Interviewer: What surface of the target does the binder cover?

Designer: A patch of loops, strands and helices on a Bet v I/Major latex protein domain-containing protein from Tetracentron sinense. It mixes acidic side chains and histidines with nonpolar ones. Every structure and outcome we discuss is computed by a prediction model, not measured.

Interviewer: The target sequence is: MATISKIEIPIKTSADKFYGIFRHNISHLVDVLPDHYKGMEVVEGDGKTEGSVRHWNFHLGTPMVVKERIGAIDDENKSITFCVFEGDINTHYSTFNATMQVCTEGDGSLVKWSLEFEKTNEEVPHPEHFMELFEKITKEMDAHLLKA

The starting minibinder, 81 residues long, is: EERMYEYVAKNIDDLSLASLRFIRYQVLTQILPDPNVDVDELSDYFDVFEAAYEKYKDDPKKAEVLRKIRDAVDAARRARQ

The predicted pose of the binder on its target:
Amino acid sequence: MATISKIEIPIKTSADKFYGIFRHNISHLVDVLPDHYKGMEVVEGDGKTEGSVRHWNFHLGTPMVVKERIGAIDDENKSITFCVFEGDINTHYSTFNATMQVCTEGDGSLVKWSLEFEKTNEEVPHPEHFMELFEKITKEMDAHLLKA
Amino acid sequence: EERMYEYVAKNIDDLSLASLRFIRYQVLTQILPDPNVDVDELSDYFDVFEAAYEKYKDDPKKAEVLRKIRDAVDAARRARQ
């Protein structure tokens, strides 16, 4: 049975600029969060459109190899889904689909993350450490974009 | 090839409760059952989690998680000795 966890983070960067990083320039994660994102390569498709597959060398607690497929893209609503389907995350979570949406709010934006997941067994904790990572990514990318 | 205890030591000032709960899960289900993890490596784990416990002893939820990890590592270390 799939579970959905959600967080919302206010930021100062405009919605177009912030969404654009995740939509068109995701490799910036290696530059902004090098302690977590060690490298990425496109292994199917162009790496930017629905159905494309990316392979990441990624660290959270431990080194991981992760494949994700780009799922639904809704540029009008600034929403994009990343479906992790192979690798170390899937040892613990048989379903792991992260959706980011960026909405204009006040002088800045509100970044909404939702994580749809299913655990491979009952001993696996809820993926709160990944939700914390999404918050860290959001805040550090916002800070990076404001100083560029 | 960074070991988990090296990661914990490096990030000891910034260990969230969520991270500690996942680390406990990994220690109990992946590290301690692995017979290739020898007594010397278990001693490294013990030292790191004891230091983490001392750092966070005034945070009841983190301290409880860390105490469980430390005590499980110590028990595994004694059993392999």

Each step mutates the baseline, the best binder so far. What about Y to W at position 7, N to H at 11 and R to E at 21?

Designer: Y7, in the first helix, rests on target G61. N11 has no steady partner, and R21, in the second helix, grazes target P125 and E128. The predicted effect is positive, so this becomes the baseline. W7 stays on G61, H11 brushes target D35 and E21 brushes P125, while binder Y25 loses its hydrogen bond to target H92. A broader ring may cover the glycine better, but this step cannot separate the mutations.

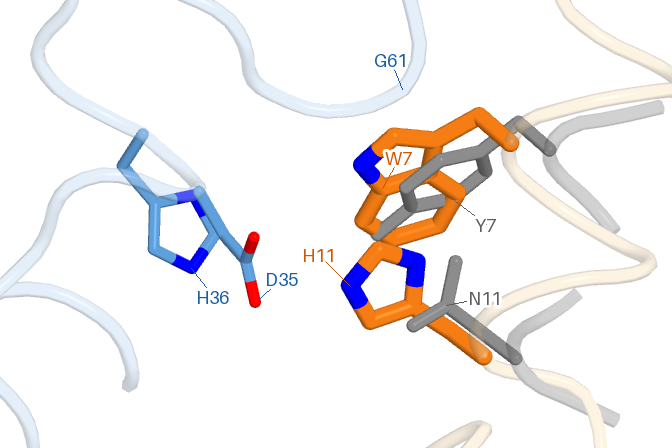
Y to W at 7 and N to H at 11 near target D35, H36 and G61, with old side chains gray, new ones orange and target residues blue. Here and below, any dashes link polar atoms that lie close in one sampled model; the text counts only contacts that most of the models share.

Interviewer: And S to K at position 16?

Designer: This loop serine hydrogen-bonds to target E132. The mutation is predicted to be strongly deleterious. Lysine lies against E132 without that bond, and binder K10 comes near the like charge of target K38. A short hydroxyl probably fits here better than a long chain, even an oppositely charged one.

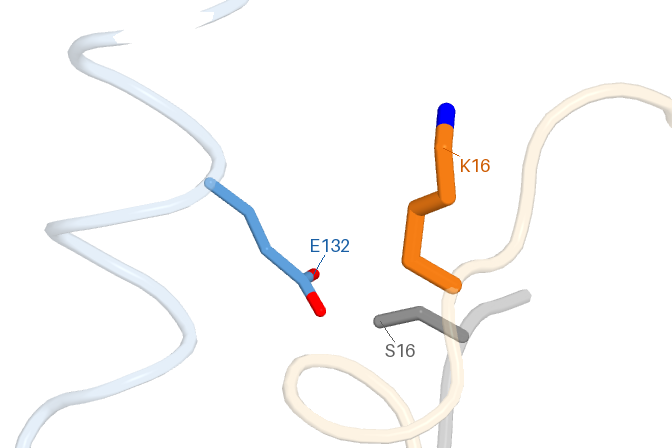
S to K at 16, with target E132.

Interviewer: E to K at position 1?

Designer: E1, at the binder's tip, leans on target P63. The swap is predicted to be neutral, and the baseline stays. K1 finds no steady partner, while Y25 regains its bond to H92. The P63 contact seems dispensable.

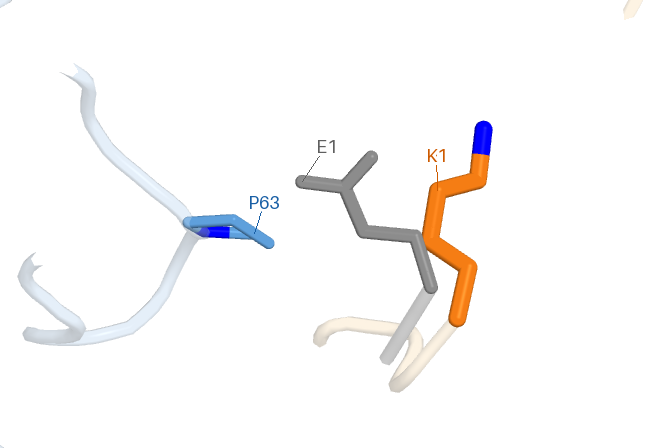
E to K at 1, with target P63.

Interviewer: What does Y to E at position 25 do?

Designer: Y25, in the second helix, lies against target H92, E123, V124 and P125. The predicted effect is strongly negative, and the binder can no longer be placed reliably. Glutamate likely fails to cover that surface and brings a negative charge near E123.

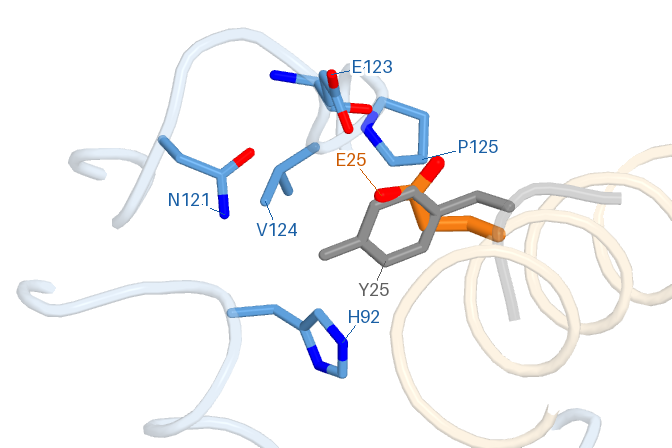
Y to E at 25, with target H92, E123, V124 and P125.

Interviewer: S to E at position 19?

Designer: S19, also in the second helix, only skims target H129 and E132. The mutation is computed to be favorable and joins the baseline. E19 sits near the like charge of E132, which hardly explains a gain. The benefit may be indirect: binder M4 now meets target G61, and K10 forms a salt bridge with target D35, although K10 is also near K38 and binder F22 leaves target Y93.

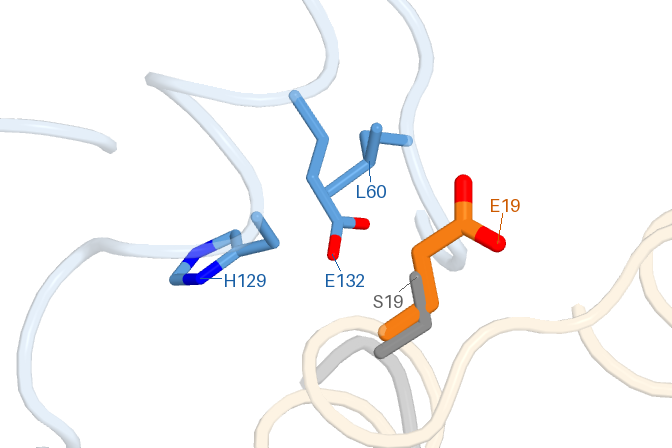
S to E at 19, with target L60, H129 and E132.

Interviewer: What if W goes back to Y at position 7?

Designer: W7 now covers target L60 and G61. Reverting is computed to be unfavorable, so tryptophan stays. Tyrosine touches the same residues, and some contacts return elsewhere, but binder D14 loses its salt bridge to target K136, F22 leaves target M64, and Q26 loses its hydrogen bond to the L60 backbone. This isolates a preference for tryptophan, perhaps because its larger ring steadies the whole pose.

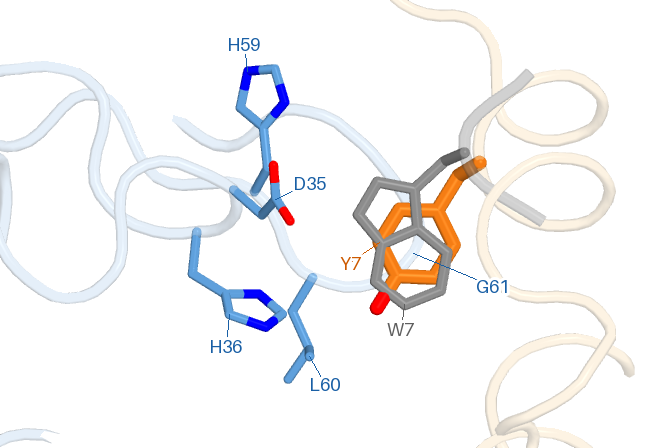
W to Y at 7, with target H59, L60 and G61.

Interviewer: E to Q at position 1, with A to S at 18?

Designer: E1 touches target P63, and A18, in the second helix, nestles against target E128 and H129. The predicted effect is negative. Both new residues keep those contacts, and S18 adds a hydrogen bond to E132, but the F22 contact with M64 and the Q26 bond to L60 disappear. Since position 1 tolerates lysine, I suspect the serine, though it isn't tested alone.

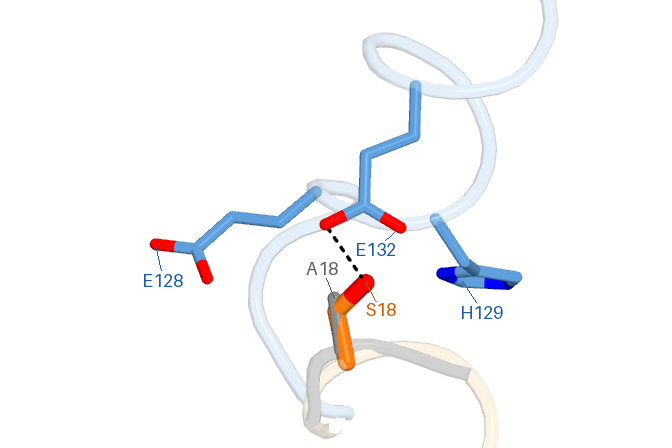
A to S at 18, with target E128, H129 and E132.

Interviewer: K to R at position 10?

Designer: K10, in the first helix, pairs with target D35 and sits near target K38. Arginine is predicted to be deleterious. It keeps the salt bridge and avoids K38, yet M4 leaves G61, F22 leaves M64 and Q26 releases L60. The bulkier charged group may nudge the binder out of position.

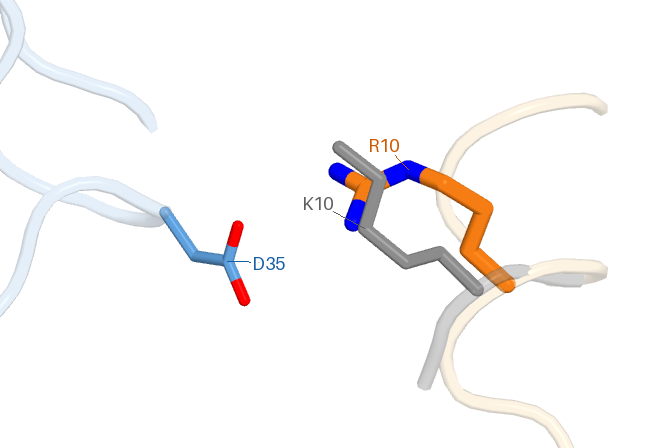
K to R at 10, with target D35.

Interviewer: W to T at position 7, together with S to N at 16?

Designer: W7 covers target L60 and G61, and S16 bonds to target E132. The pair is computed to be highly unfavorable, leaving no trustworthy binding arrangement. Losing the ring or the hydroxyl could each be responsible, since both positions have already proved sensitive.

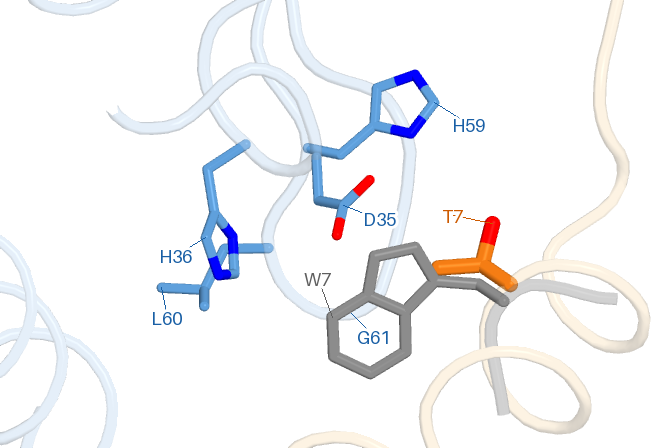
W to T at 7, with target H59, L60 and G61.

Interviewer: M to L at position 4?

Designer: M4, in the first helix, lies across target G61 and T62. The predicted effect is large and negative. Leucine touches the same residues, but binder K10 and H11 both lose hold of target D35. Its branched shape may seat the helix less well than flexible methionine does.

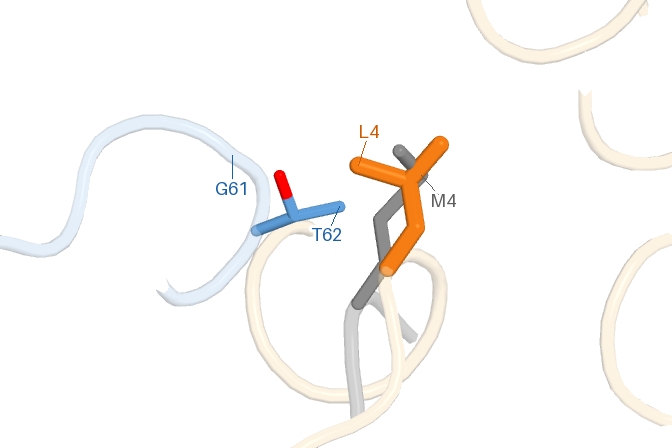
M to L at 4, with target G61 and T62.

Interviewer: And Y to L at position 25?

Designer: The tyrosine spans target H92, E123, V124 and P125. Leucine is predicted to be strongly deleterious. It reaches only H92 and V124, and binder Q26 trades its bond with L60 for one with H92. Taken with the glutamate result, this suggests the site needs a broad ring, and hydrophobicity alone is insufficient.

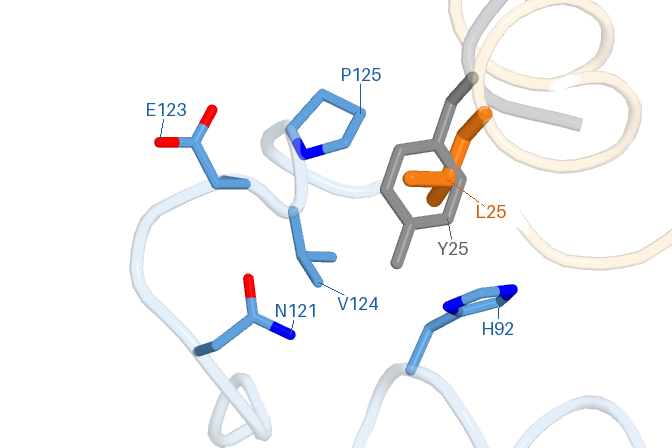
Y to L at 25, with target H92, E123, V124 and P125.

Interviewer: E to D at position 2, plus D to T at 38?

Designer: Both are in binder loops. E2 grazes target H59 and P63, and D38 has no steady contact. Together they are predicted to be beneficial, and both enter the baseline. The contacts are essentially unchanged, so they reveal neither the reason nor which mutation matters.

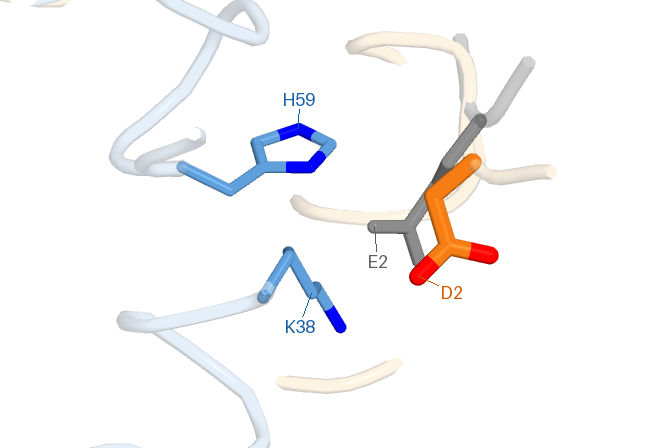
E to D at 2, with target K38 and H59.

Interviewer: E to F at position 19 and F to S at 22?

Designer: E19 is near target E132, while F22, in the second helix, presses on target M64, H92 and H129. This is computed to be very unfavorable, with no dependable placement of the binder. Serine probably leaves a gap where the ring sits, though the added bulk at 19 could contribute.

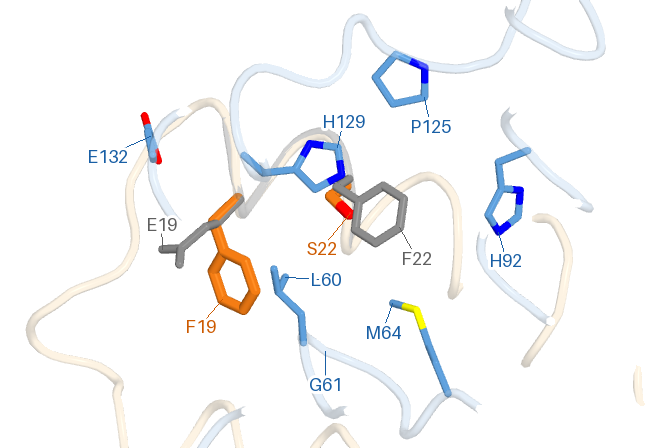
F to S at 22 and E to F at 19, overlaid on the earlier pose, with target M64, H92, H129 and E132.

Interviewer: A to Y at position 18, F to R at 22 and Q to L at 26?

Designer: A18 touches target E128 and H129, and F22 sits among M64, H92 and H129. Q26, further along that helix, hydrogen-bonds to the backbone of target L60 and to T62. The predicted effect is severely negative, and the pose becomes uncertain. Crowding at 18, charge at 22 and lost hydrogen bonds at 26 are all plausible causes.

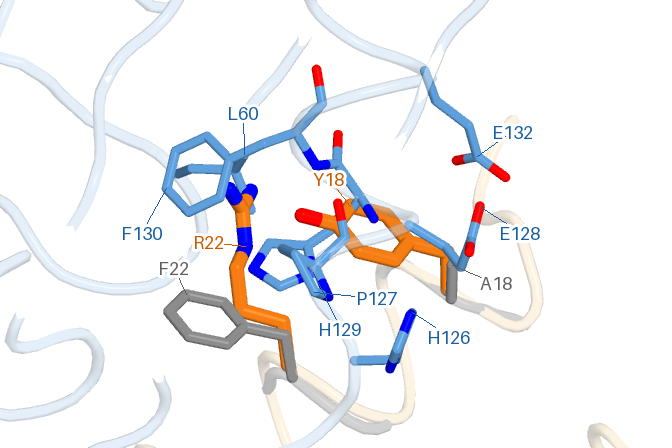
A to Y at 18 and F to R at 22, overlaid on the earlier pose, with target E128, H129 and F130.

Interviewer: E to D at position 19, with F to K at 22?

Designer: Again, E19 neighbors target E132, and F22 contacts target M64, H92 and H129. The pair is predicted to be highly deleterious, and no convincing complex emerges. Removing the ring at 22 is common to this step and the previous two, making it the likeliest cause, although it is never isolated.

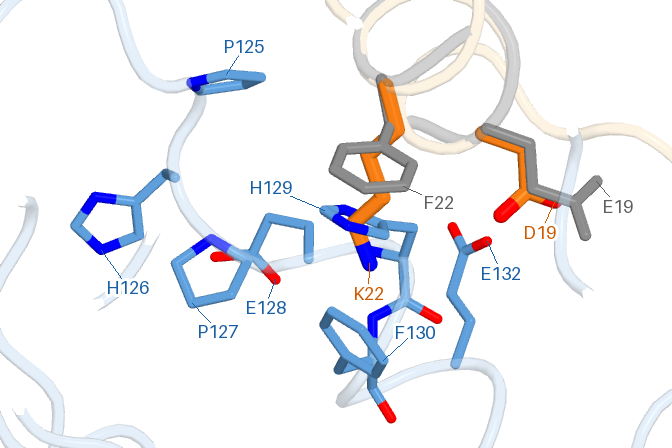
F to K at 22 and E to D at 19, overlaid on the earlier pose, with target P125, H129 and E132.

Interviewer: How does M to L at position 4 fare on the current baseline?

Designer: M4 still rests on target G61 and T62. The mutation is computed to be unfavorable, though less so than before. Leucine keeps those contacts, and F22 and Y25 gain some, but W7 leaves target H59 and H11 leaves D35. Once more, branching seems to disturb the first helix's fit.

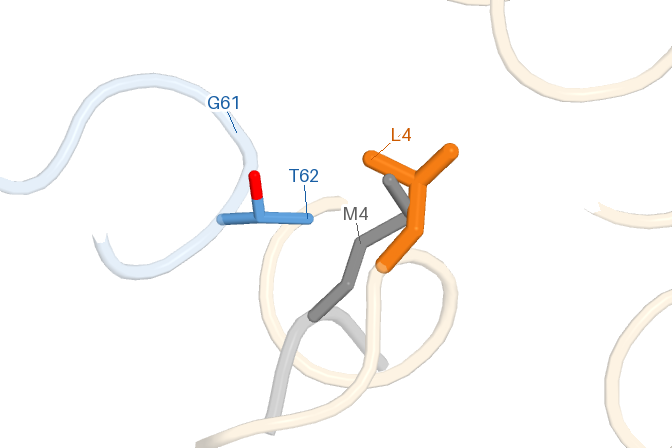
M to L at 4, with target G61 and T62.

Interviewer: F to Y at position 22?

Designer: The phenylalanine contacts target M64, H92 and H129. Here the predicted effect is positive, and tyrosine enters the baseline. It keeps those partners, reaches target P125 and hydrogen-bonds to H92, while binder Y25 gains a bond to target N121. The hydroxyl likely adds a polar anchor without sacrificing the ring's packing.

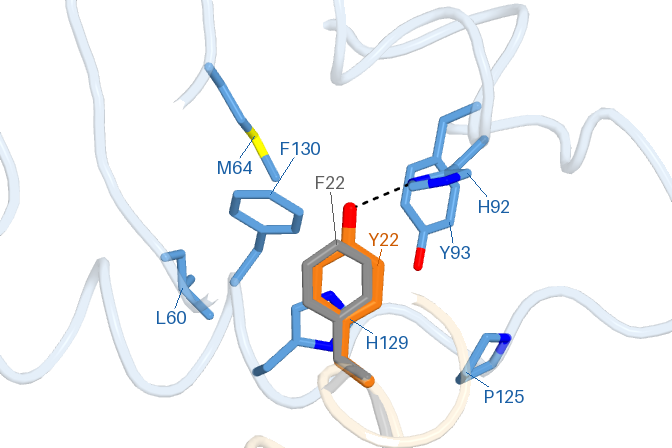
F to Y at 22, with target M64, H92, P125 and H129.

Interviewer: Which design is best overall?

Designer: That one, which carries D2, W7, H11, E19, E21, Y22 and T38. It is predicted to be far better than the start, with a confidently modelled interface. Its sequence is: EDRMYEWVAKHIDDLSLAELEYIRYQVLTQILPDPNVTVDELSDYFDVFEAAYEKYKDDPKKAEVLRKIRDAVDAARRARQ

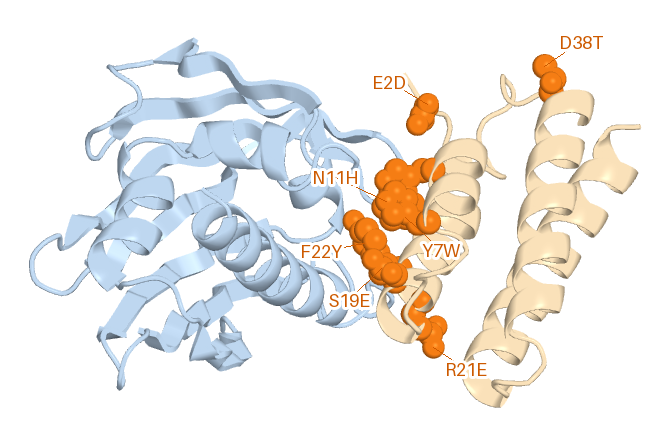
The final complex, with the target pale blue, the binder pale orange and side chains that differ from the start as orange spheres.

Interviewer: So what does this target want from a binder?

Designer: The predictions favor aromatic rings at three binder positions: tryptophan at 7 over target H36, H59, L60 and G61, tyrosine at 22 among M64, H92, P125 and H129, and tyrosine at 25 across H92 and E123 to P125. They also favor methionine at 4 on G61 and T62, serine at 16 bonding to E132, lysine at 10, and glutamate at 19 despite its acidic neighbor. With less direct evidence, they support keeping alanine at 18, glutamine at 26 for L60 and T62, and aspartate at 14 for K136.

They disfavor shrinking the rings or replacing them with charged side chains, branching at 4 and lengthening 16. Even leucine for methionine or arginine for lysine can preserve a local contact while costing others across the modelled interface.